Fitting a nanobody to a reductase C-terminal domain

The surface this nanobody covers is a group of strands rich in aromatic and other nonpolar side chains, bordered by loops and a few charges. It belongs to a reductase C-terminal domain-containing protein from Verrucomicrobiota. Every structure and binding outcome here is computed rather than measured.

Target sequence: MPYFWTEMFDLRLEFVGDFSLRPTRVALQGTYARKKFVARYYQGDRLRALLLSQAAPREVEAAKAELRTALGK

Starting nanobody: QVQLVESGGGLVQAGGSLRLSCAASGRTSSIFEVGWFRQAQGKEREFVATIILSLDFTYYTNSVKGRFTISRDDATNTVYLQMNSLKPEDTAIYYCAARPPSGYSRAYLTSSYDYWGQGTQVTVSS

Numbering runs sequentially along each chain, with no antibody scheme. At the start, the binder's CDR1 loop rests on target F4, F15 and F19, CDR2 spreads from target M8 to R22, and CDR3 hydrogen-bonds along the target strand carrying T6 and E7. Each design makes swaps in the current lead, the best binder so far.

What happens with S54N in CDR2 and Y104G in CDR3? The pair is predicted to boost binding and becomes the current lead. Asparagine keeps serine's hydrogen bond to the backbone of target F19, adds one to the S20 backbone, and lies against L21 and R22. Where tyrosine only grazes target W5, glycine makes a backbone hydrogen bond with it. Either swap could be responsible.

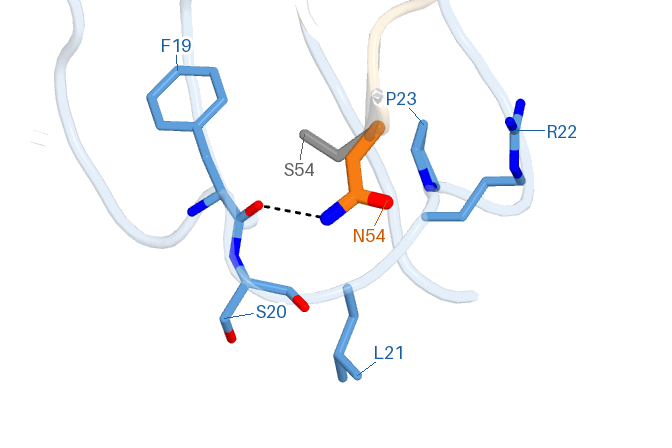
S54N is shown near target F19 through P23, with the old side chain gray, the new one orange and target residues blue. Each close-up shows one of several predicted models, with close polar atoms joined by dashes; the text follows the consensus of the predictions, so the two can differ.

How do L53I and N54S in CDR2 fare with G104Y and S105A in CDR3? Predicted binding is weaker, so the lead stays. Serine leaves the target's F19 to R22 loop for Y41, and tyrosine trades the backbone bond to target W5 for packing. Alanine preserves the backbone bonds at 105, while position 53 has little contact either way. The lost loop and W5 bonds are plausible causes.

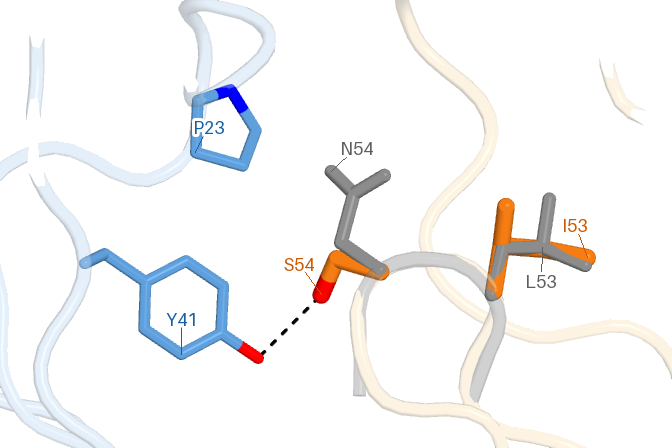
N54S and L53I appear with target P23 and Y41, the old binder overlaid on the new pose.

What about E33V in CDR1 with R99K, S105L and Y108G in CDR3? This design is predicted to bind more tightly, and all four swaps carry forward. Valine, lysine and leucine each settle against target F4, which their predecessors do not, and leucine also gains a backbone bond to target W5. Covering the F4 ring with hydrocarbon, including lysine's long stem, may outweigh the losses: binder Y108's packing on target E7, M8 and F9, and the bonds from binder G104 and Y59 to target W5 and D10.

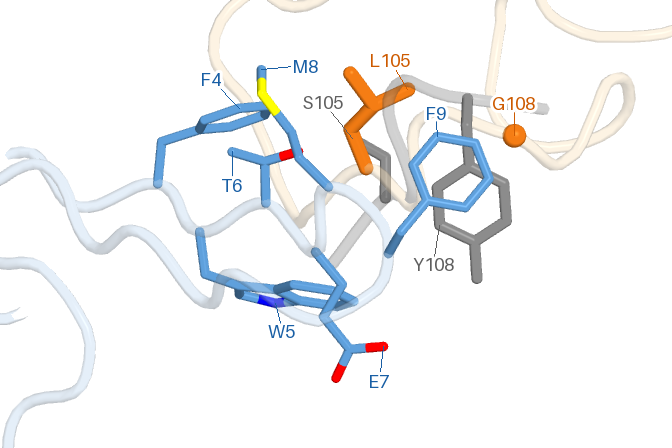
S105L and Y108G are shown along target F4 through F9.

Suppose V33E, N54S, K99R and L105S restore four starting residues? The combination is expected to reduce affinity sharply and is discarded. Binder positions 33, 99 and 105 all stop packing against target F4, and serine 54 holds only F19 of the target loop. Arginine's new hydrogen bond to target T6 appears to be poor compensation.

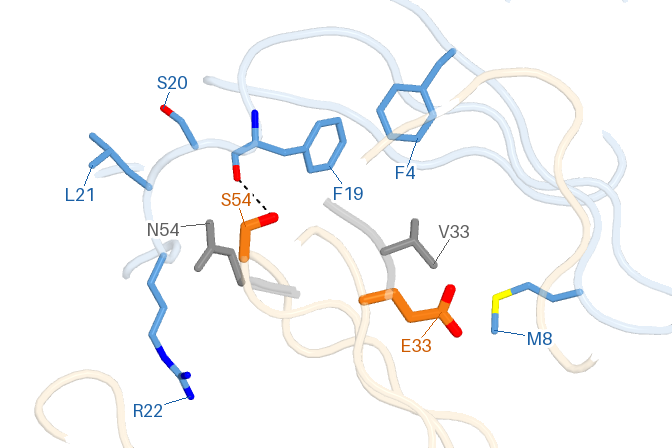
N54S and V33E are shown with target F4, M8 and F19 through R22.

What do G104W and L105D do in CDR3? They are predicted to diminish binding greatly. Tryptophan leans on target W5, which glycine only brushes, and aspartate hydrogen-bonds to target T6. However, target F4 loses both the leucine and binder K99. A carboxylate is probably a poor replacement for hydrocarbon beside that ring.

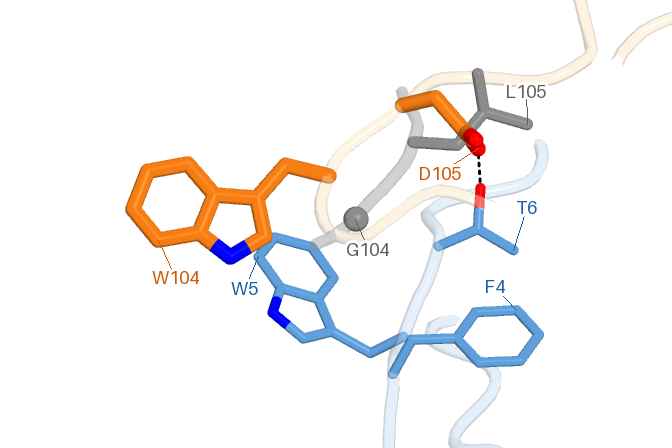
L105D and G104W appear beside target F4, W5 and T6.

How does the lead respond to I52D and F57Y in CDR2 plus S102I and L105Y in CDR3? Predicted binding is far weaker. The complex cannot be placed reliably, so the new contacts are unknown. In the lead, binder I52 touches target M8 and F15, binder F57 meets target M8 and L13, and binder L105 covers target F4, which S102 only skims. Burying a charge at 52 is one possible cause.

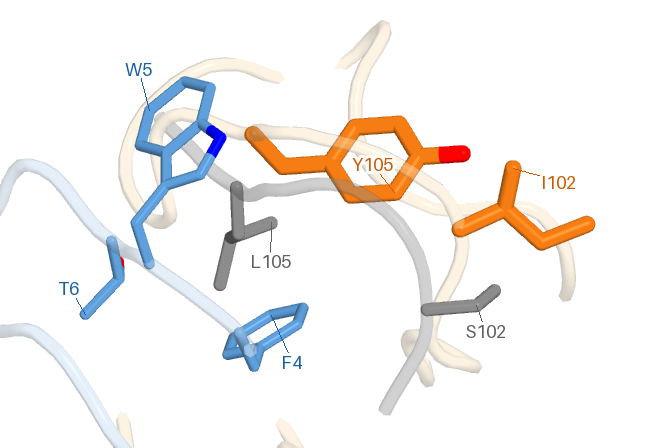
L105Y and S102I are overlaid on the earlier design's pose near target F4, W5 and T6.

What does G103N in CDR3 do alone? It is expected to reduce affinity. Glycine hardly contacts the target, whereas asparagine nestles against target F4 and W5 and hydrogen-bonds to W5. Meanwhile, binder K99 and L105 come off F4, and L105 loses its backbone bond to W5. The new contacts seem to displace more valuable ones, so a swap's neighbors deserve checking too.

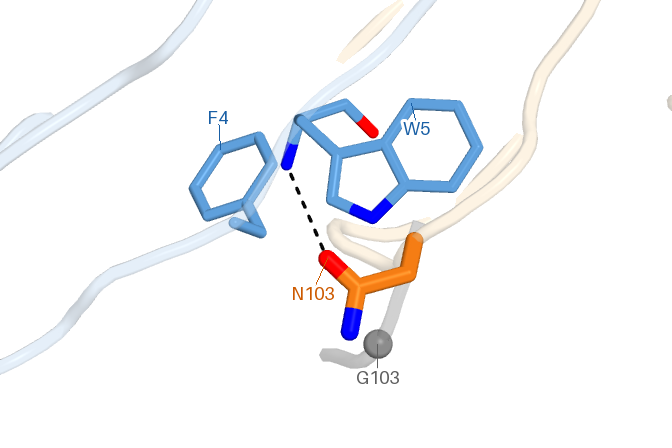
G103N is shown with target F4 and W5.

And Y113W alone, farther along CDR3? This swap is expected to enhance affinity and joins the current lead. Neither ring makes lasting contact with the target. Elsewhere, binder Y59 regains its hydrogen bond to target D10, and binder F57 leaves target M8. The contacts do not clearly explain the gain, though an indirect effect on loop shape is possible.

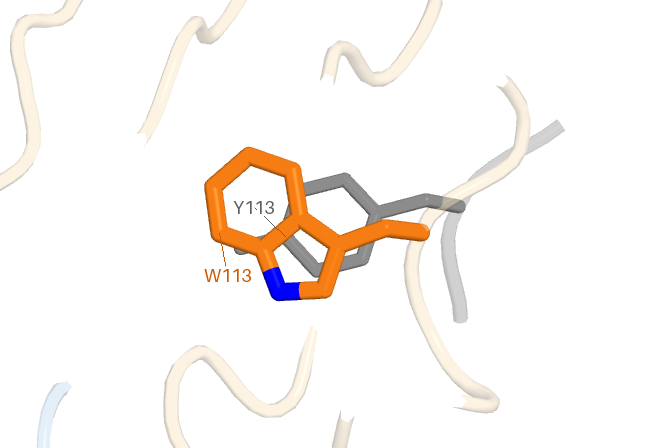
Y113W is shown with no target residue near enough to draw.

What follows from L55G and Y59N in CDR2? The design is predicted to bind much more weakly. Glycine gives up leucine's contacts with target F15, F19 and Y41. Asparagine bonds to the target M8 backbone but lacks tyrosine's packing on M8, F9 and L11 and its bond to D10. Binder N54 also loses its loop hydrogen bonds. Both nonpolar patches probably need larger side chains to cover them.

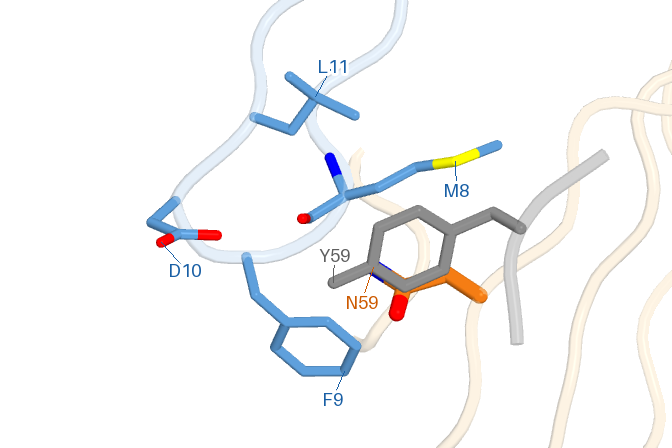
Y59N appears beside target M8, F9, D10 and L11.

How about N54R in CDR2 with L105A in CDR3? Together they are predicted to diminish binding severely. Arginine only skims the target loop where asparagine makes hydrogen bonds. Alanine keeps the backbone bonds to target W5, T6 and E7 but loses leucine's packing on F4 and T6, and binder K99 leaves F4 too. Strand pairing alone seems insufficient.

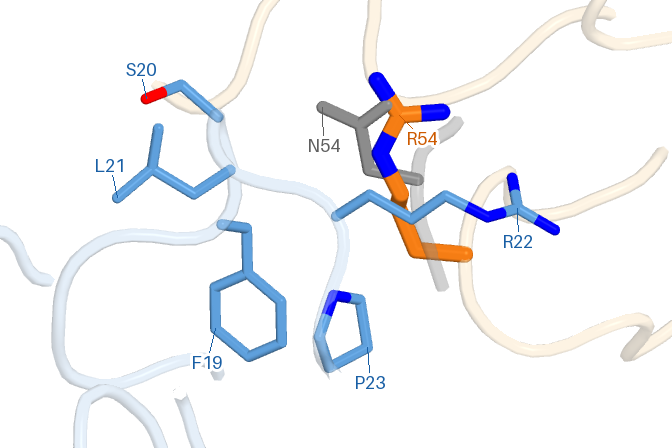
N54R is shown against target F19 through P23.

What if CDR3 takes G104Y and L105G? Predicted binding is much weaker. Tyrosine merely brushes target W5, much as glycine does. Without the leucine, position 105 loses its packing on target F4 and T6 and its backbone bond to W5, while binder K99 again leaves F4. The uncovered ring, and perhaps a looser loop, may explain the drop.

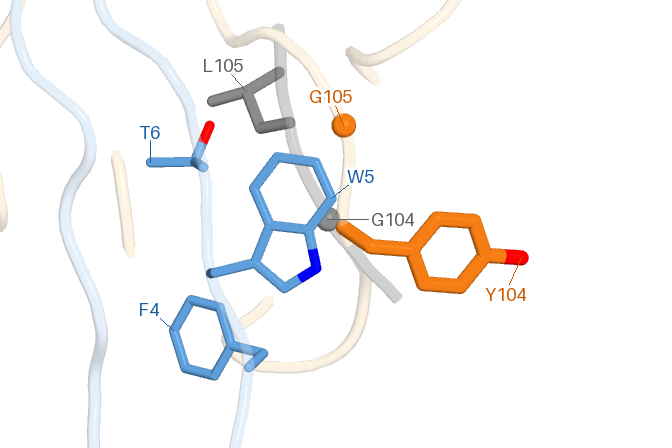
L105G and G104Y appear with target F4, W5 and T6.

Where do V33I in CDR1 and N54S in CDR2 take the design? They are expected to reduce affinity substantially. Isoleucine reaches target F4, which valine only grazes in the current lead. Serine bonds to and rests on target F19 but gives up S20, L21 and R22. That loss is the likelier cause, although the swaps are not tested separately.

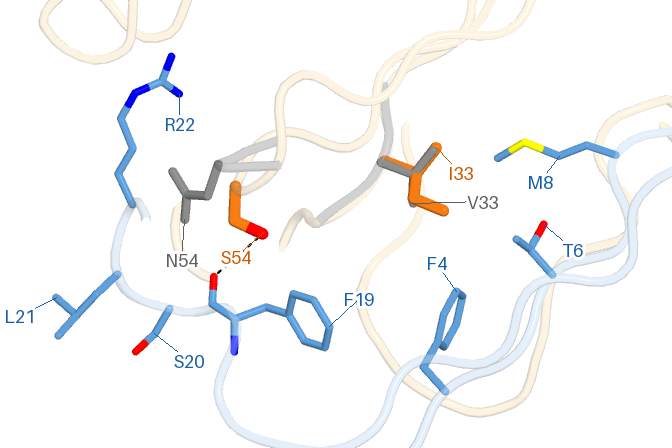
N54S and V33I are shown with target F4, T6, M8 and F19 through R22.

What comes of L55M and Y59L in CDR2? This design is predicted to bind more weakly. Methionine keeps the contacts with target F15, F19 and Y41, and leucine keeps those with target M8, F9 and L11. The hydrogen bond to target D10 disappears, as does binder F57's contact with target Y32. Tyrosine may suit position 59 because it offers both a broad ring and a polar tip.

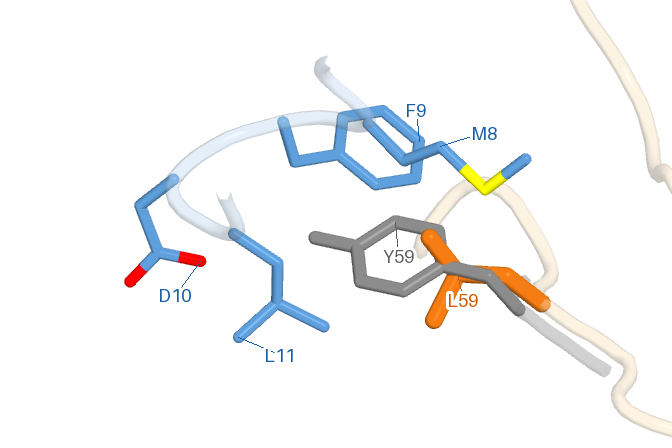
Y59L is shown beside target M8 through L11.

What happens when all three loops change, through F32K, L55Y, F57V and P101R? The set is predicted to diminish binding. Lysine and arginine form salt bridges with target D18, where proline has little target contact. Tyrosine keeps leucine's partners and adds target A49 and a bond to the G17 backbone. But binder F32's packing on target F4, F15 and F19 is gone, as is binder F57's on target L13, Y32 and F37, and binder N54 loses much of its loop contact. The added charge pairs apparently cannot repay these losses.

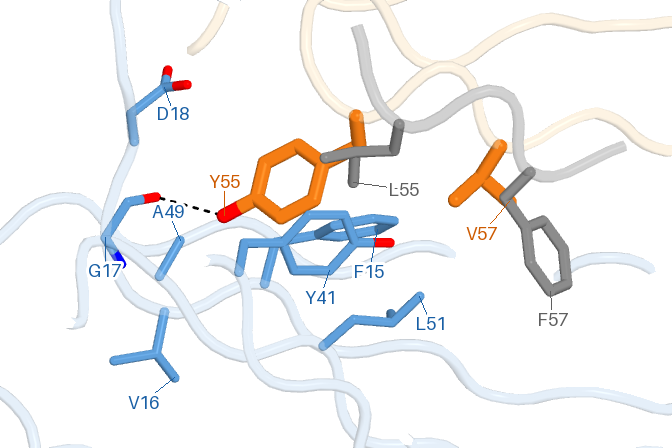
L55Y and F57V appear with target F15 through D18, Y41, A49 and L51.

How does Y59N in CDR2 combine with G103Y, L105S and G108F in CDR3? Predicted binding is far weaker. The new rings make contacts the glycines scarcely offer, 103 with target F4 and W5 and 108 with target F9. Yet asparagine retains only a bond to the target M8 backbone, serine trades leucine's packing for a bond to target T6, and binder K99 leaves F4. Bulk nearby does not seem to replace packing from 59 and 105.

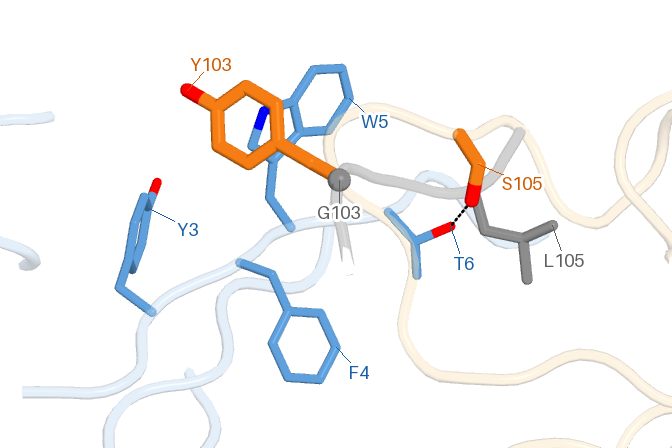
L105S and G103Y are shown along target Y3 through T6.

What about F32Y in CDR1, N54D and D56Y in CDR2, and R106E in CDR3? They are expected to reduce affinity greatly. Tyrosine 32 keeps target F19 but loses F4 and F15. Aspartate 54 exchanges its loop hydrogen bonds for a salt bridge to target R22, while position 56 loses its own bridge to R22. Glutamate 106 puts a like charge beside target E7, formerly arginine's partner, and that repulsion probably adds to the cost.

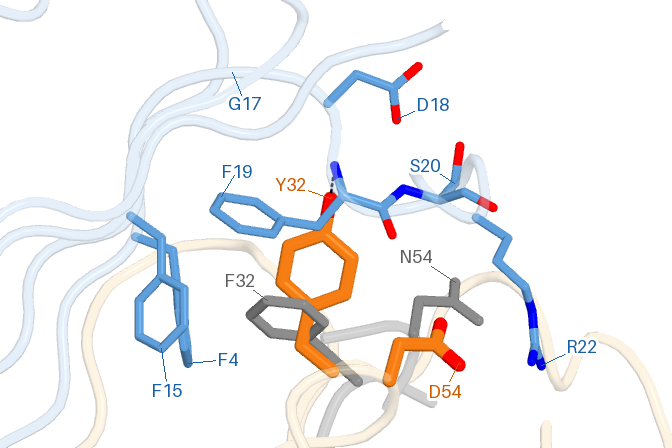
F32Y and N54D appear with target F4, F15, G17 through S20 and R22.

What results from V33I, N54R, L105A and G108Y across the three loops? The design is predicted to bind far more weakly. Arginine lies along target S20 to R22 and bonds to the S20 backbone, but misses asparagine's bond to F19. Tyrosine gains packing on target F9, and isoleucine makes little contact. Alanine and binder K99 both leave target F4 uncovered, which again looks costly.

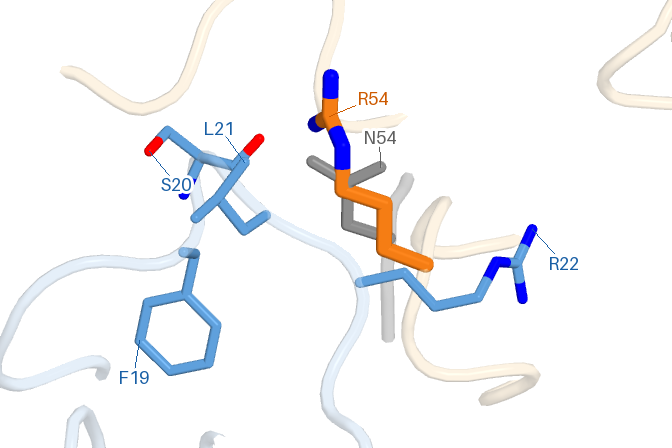
N54R is shown beside target F19 through R22.

The best design overall is the lead formed by adding Y113W. It carries E33V, S54N, R99K, Y104G, S105L, Y108G and Y113W, has a confidently modelled interface, and is predicted to bind much more tightly than the start.

Its sequence: QVQLVESGGGLVQAGGSLRLSCAASGRTSSIFVVGWFRQAQGKEREFVATIILNLDFTYYTNSVKGRFTISRDDATNTVYLQMNSLKPEDTAIYYCAAKPPSGGLRAGLTSSWDYWGQGTQVTVSS

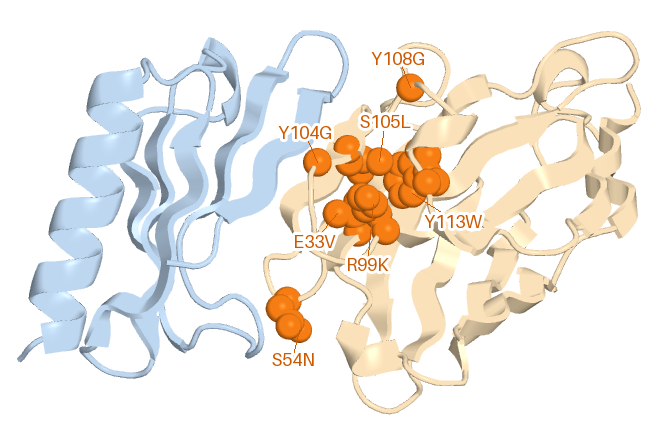
The whole final complex shows the target in pale blue, the binder in pale orange and side chains that differ from the start as orange spheres.

The predictions favor a binder that covers this target's nonpolar surface while hydrogen-bonding to its exposed backbone. In CDR3, that means leucine at 105, pairing with the target's W5 to E7 strand and covering F4 alongside binder K99. In CDR2, it means asparagine at 54 for the target F19 and S20 backbone, nonpolar residues at 52 and 55 around target F15, and tyrosine at 59 for target M8 through L11. Phenylalanines at binder 32 and 57 extend the cover, while binder R106 pairs with target E7, and binder D56 and D74 with target R22.

Most of these preferences are inferred from grouped swaps. Only tryptophan over tyrosine at 113 and glycine over asparagine at 103 are isolated. The predictions disfavor small or polar replacements for binder L105 and Y59, serine or charged residues at 54, an acid facing target E7, and new contacts gained at the expense of the packing around target F4.